User: How can a small helical binder grip a surface where methionine, tyrosine and leucine lie among charged arginines and aspartates? It has to cover greasy patches without stranding those charges. The target is regulatory protein RecX from Imperialibacter, possibly one domain of it.

Target: MTEADKKRIKPHLSKMAHYCSMQERAVSDILLKLRSAALSDDDKNHIVATLKKEGFLDEARYARAFANDKFKLNQWGRIKIGYALRMKQVDSAIIEEGLEQIDKEDYQELIATLATRKLKDTRSTSAADRNNKIARFLLQRGFESDLVWKTIQALP

Starting minibinder: MTPKEKKRLKIFLDKLGVIGDYGPIQLKNLAEMIKRNAAEIASGKLTEEQKEALRKFARLFAEDIAKELEEALEKLMKEYEEAKAAE

Backbone model:
């Protein structure tokens, strides 16, 4: 890469490094920020590669942080988290690794807690109607159907 | 199409594919929940109350899926137009 290339790229690289320092970012976030810059695709690819090499950008780290935040703060299940990460154009192997960082016991405990809260708030015409309303709520949050079923069967 | 237009379109189509994959996952969840009631159906023990609850579940969950897909598509179309305007 020439010295002229370095001069052209450096201001954008510095701005993106700062952008990454504020929060974990996906590659798609960087490309979005650079969409109106006077940069070729090769320039943008170089910026992304440099950010990765210097540790500012790491999609595995991003996926783990995203999954943790969505699980803890938004109380989403793995299906919904995975879907959101795919919309960030994160690779499926990286998504799977990030989702595996969610503690299995914490995950099952959240489903049970949400089911119990929903049970208290649910007005229903029958036990079957009640259970289906709770199941619908949990499925909508992206929890797996087998875990939802297990949780419903354990309700009083 | 220019290279910028091709790239913008590719991103749109990739995300549209992600939205399109999500619908079948949710329909599979619906089918699995219905199937778990299959033993009660086969035994002939399903009351009219239980039949009504099953119909209601199927209708409401299908409506939830449709609404979620519509919202996702609207958001994606907005993102596409914003990306076009930024170029």

Expert: The binder lays two helices across that mixed surface. All structures and binding outcomes here are computed, not measured.

User: The first round is G20S, at a helix 1 glycine with no lasting target contact. What happens?

Expert: Predicted affinity is lower. Serine finds no partner either. Elsewhere, binder M33 gains target N132, while binder N29 and K56 lose target S145 and D129, but these distant shifts establish no cause.

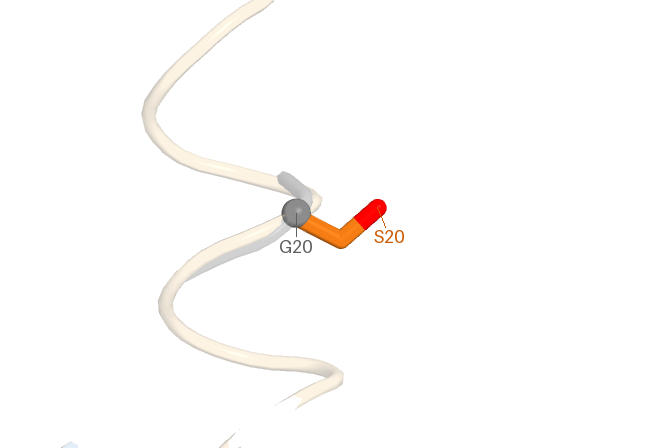
G20S, with no target residue near enough to draw; close-ups show old side chains gray, new ones orange and target residues blue. Each close-up shows one of several predicted models, with close polar atoms joined by dashes; only those that persist from model to model count as bonds in the text.

User: What about I19F? This helix 1 isoleucine rests against target M87.

Expert: It is expected to hurt badly. No reliable bound arrangement emerges, so the new contacts are unknown. The rigid ring may be too bulky for the space beside target M87.

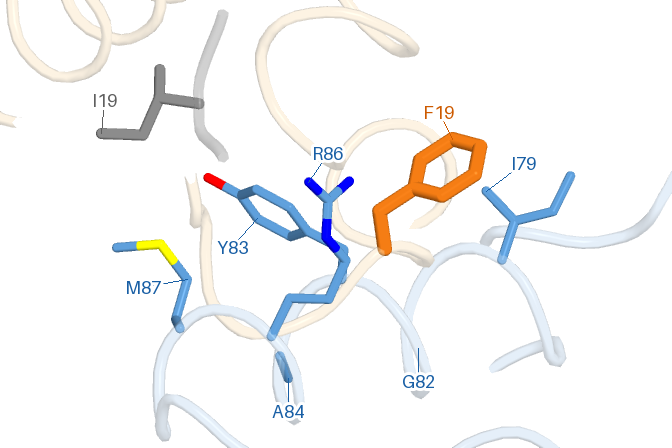
I19F overlaid on the parent's pose, among target I79, G82, Y83, A84, R86 and M87.

User: And P24I, at a helix 1 proline that keeps no contact with RecX?

Expert: Predicted affinity is much higher, and this becomes the parent sequence. Isoleucine also stays off the target. Binder D64 gains a hydrogen bond to target Q140, and binder K56 leaves the like-charged target K133. The two contacts lost with G20S go here too, so they hardly explain that setback. Proline lacks the backbone NH that helices use for hydrogen bonding, so replacing it plausibly steadies helix 1.

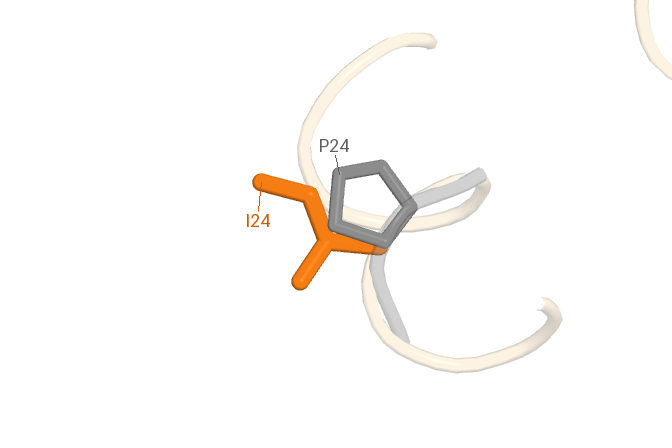
P24I, with no target residue close enough to show.

User: E82D shortens a helix 2 glutamate that grazes target R35. Does that matter?

Expert: Predicted affinity is about the same, so the parent sequence stays. Aspartate holds no target contact, suggesting that the glancing touch contributes little.

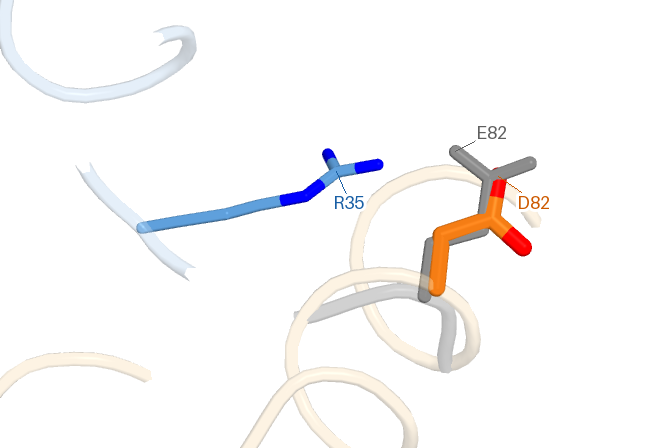
E82D beside target R35.

User: Binder K15, in helix 1, lies against target M87 and Q89. How does K15Y fare?

Expert: The edit is expected to hurt. Tyrosine keeps both neighbors and hydrogen-bonds to the backbone of target M87, but binder E32 loses target S145 and binder D64 loses target Q140. Fitting the ring may shift the binder at their expense.

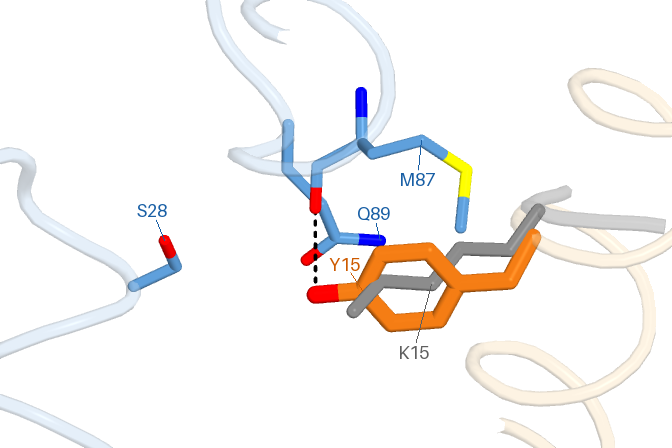
K15Y with target S28, M87 and Q89.

User: What if K15E reverses the charge against those same two residues?

Expert: Predicted affinity is lower. Glutamate touches target M87 and hydrogen-bonds to Q89, while binder D21 stops packing against target R86. Both rounds suggest that lysine's flexible chain or positive charge suits this spot better than an added hydrogen bond.

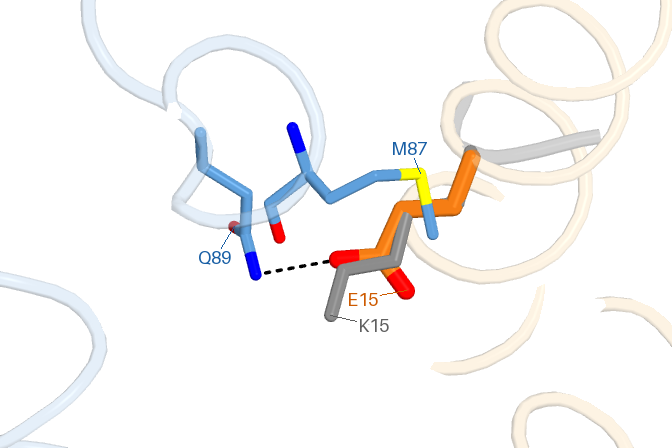
K15E next to target M87 and Q89.

User: Next is A72E, where a helix 2 alanine just brushes target Y83.

Expert: Little change is expected, and the edit is not kept. Glutamate lies against target Y83 and hydrogen-bonds to it. Other gains include a salt bridge from binder E68 to target K80, but binder D64 loses its hydrogen bond to target Q140. These changes may cancel.

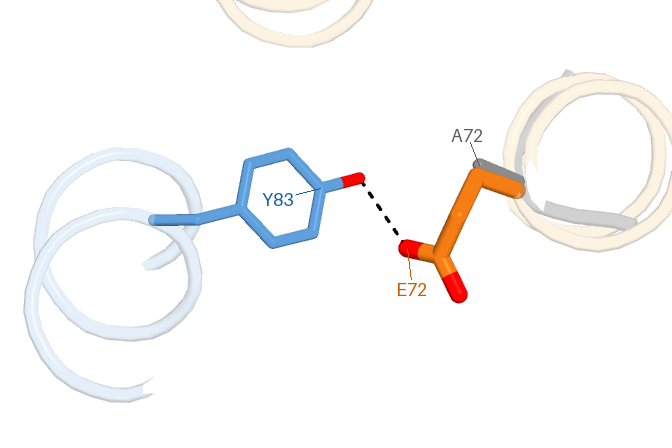
A72E alongside target Y83.

User: Binder A86, at the end of helix 2, touches target R35. What does A86E do?

Expert: It leaves predicted affinity essentially level, so alanine stays. Glutamate keeps the contact and adds a salt bridge to target R35, perhaps worth little at a helix end where water competes.

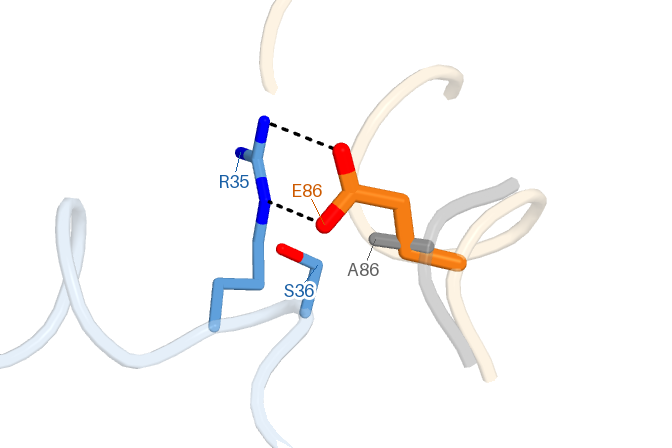
A86E near target R35 and S36.

User: How about N37Y? That helix 1 asparagine hydrogen-bonds to target N132.

Expert: It is expected neither to help nor to hurt, and is set aside. Tyrosine only skims target A128 and N132, so the hydrogen bond appears dispensable.

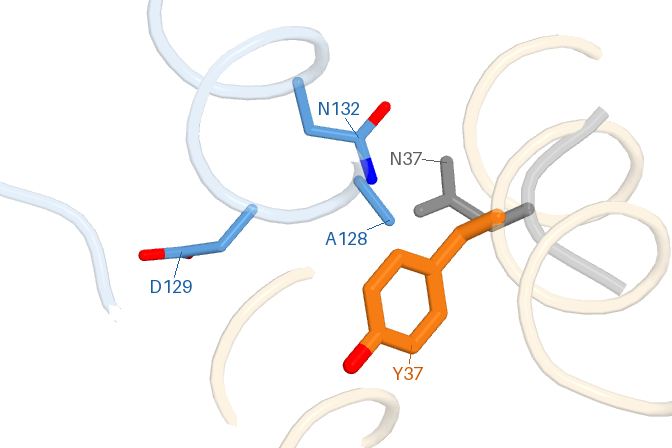
N37Y with target A128, D129 and N132.

User: R36H replaces a helix 1 arginine leaning on target W149. What follows?

Expert: Predicted affinity hardly moves, and arginine remains. Histidine also leans on target W149, so either flat group may serve. Binder E49, A53 and K56 pick up target S126, A128 and D129 respectively, without evident benefit.

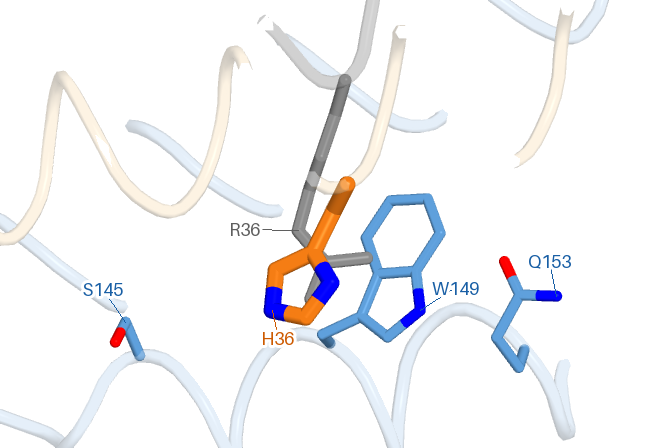
R36H among target S145, W149 and Q153.

User: Back at the alanine touching target R35, what about A86H?

Expert: No real change is predicted, and the parent sequence stands. Histidine hydrogen-bonds to target R35 and rests against both it and S36, but contacts at this tip may be too loose to matter.

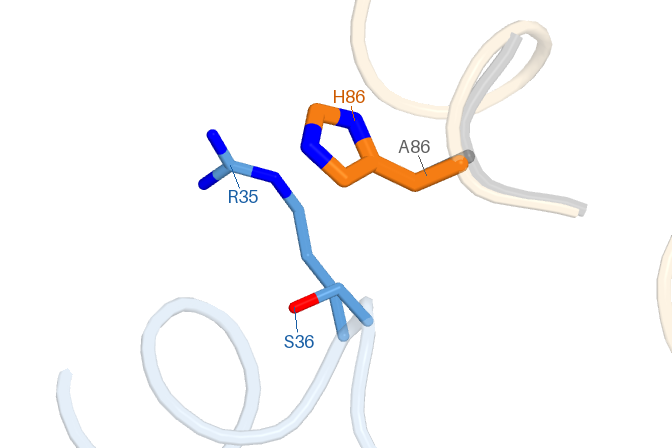
A86H beside target R35 and S36.

User: And A86D, replacing that alanine next to target R35 with a short acid?

Expert: Predicted affinity is again similar, so it is not carried forward. Aspartate packs and forms a salt bridge with target R35, and binder M33 reaches target A135. Three neutral replacements suggest a tolerant position.

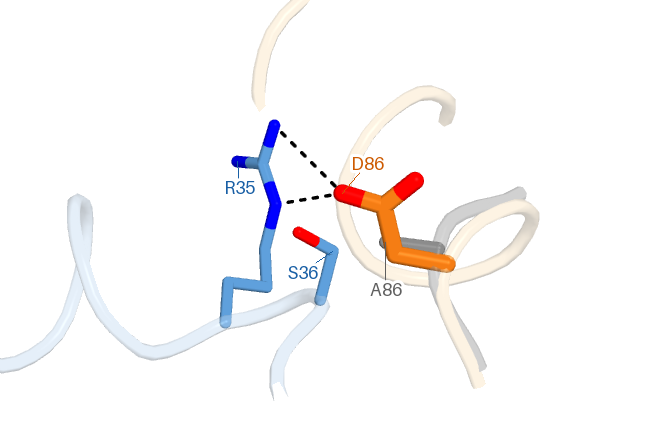
A86D with target R35 and S36.

User: F57A removes a helix 2 ring that lies against target N132 and R136. What is the effect?

Expert: It is expected to help, and joins P24I in the parent sequence. Alanine retains only target N132. Binder M33 moves from target W149 to R136, while binder Q50 settles against target T125 and hydrogen-bonds to its backbone. Removing bulk may let the helices seat better, with methionine taking over some of the ring's packing.

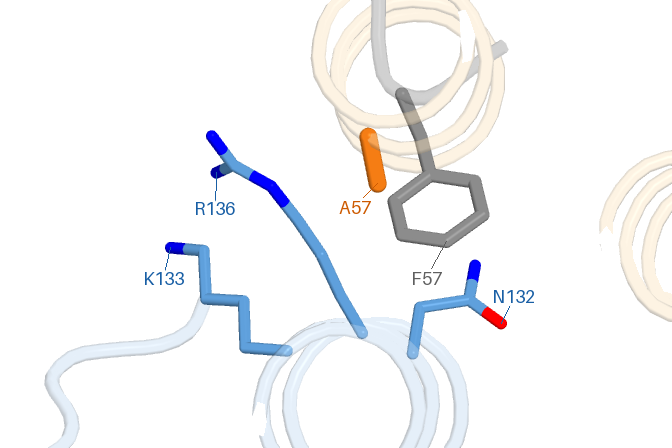
F57A facing target N132, K133 and R136.

User: In helix 1, I11 touches target Q89. How does I11D compare?

Expert: Predicted affinity is roughly unchanged, and isoleucine stays. Aspartate swaps the packing for a hydrogen bond to target Q89, apparently an even trade.

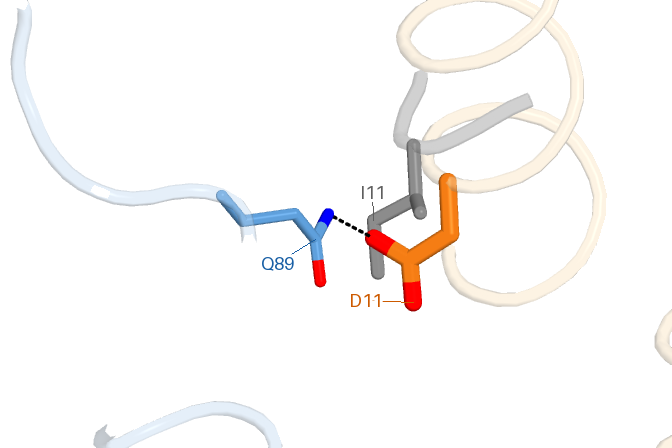
I11D next to target Q89.

User: What of Y22H, at a helix 1 tyrosine covering target I79 and Y83?

Expert: The expected effect is negligible, and the edit is dropped. Histidine keeps only target Y83, while binder E32 and E68 lose their links to target S145 and K80. A smaller ring may suffice, though the contacts don't explain why these losses cost so little.

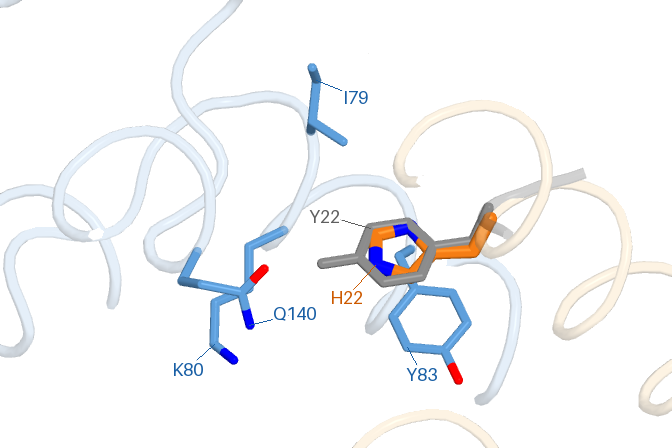
Y22H among target I79, K80, Y83 and Q140.

User: Which design comes out best, and what does this target want?

Expert: The design carrying P24I and F57A, whose predicted affinity is far higher than at the start.

Final sequence: MTPKEKKRLKIFLDKLGVIGDYGIIQLKNLAEMIKRNAAEIASGKLTEEQKEALRKAARLFAEDIAKELEEALEKLMKEYEEAKAAE

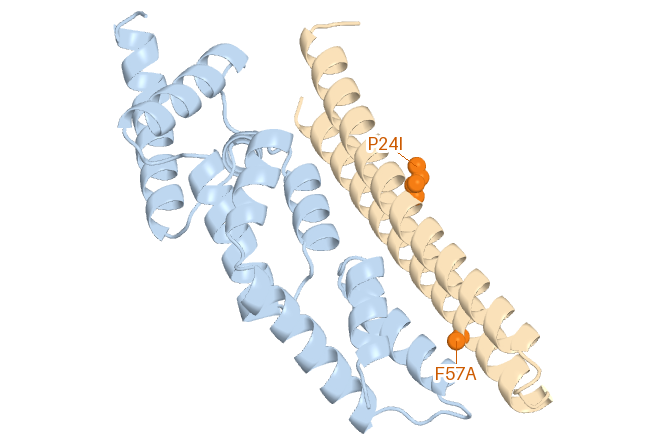
The final complex, with the target pale blue, the binder pale orange and side chains that differ from the start as orange spheres.

In its confidently modelled interface, binder V18, I19, Y22 and I25 supply nonpolar surface to the patch formed by target I79, Y83 and M87. Binder M33, L60 and F61 pack around target R136, with binder D64 pairing with its charge. Of these, only positions 19 and 22 are probed by edits.

The predictions favor isoleucine over proline at binder position 24, small alanine over phenylalanine at 57, lysine at 15 and glycine at 20. They argue strongly against phenylalanine at 19 and accept either tyrosine or histidine at 22. Extra hydrogen bonds or salt bridges at 11, 72 and 86 bring no predicted gain, so helix shape and fit appear to matter more than additional polar contacts.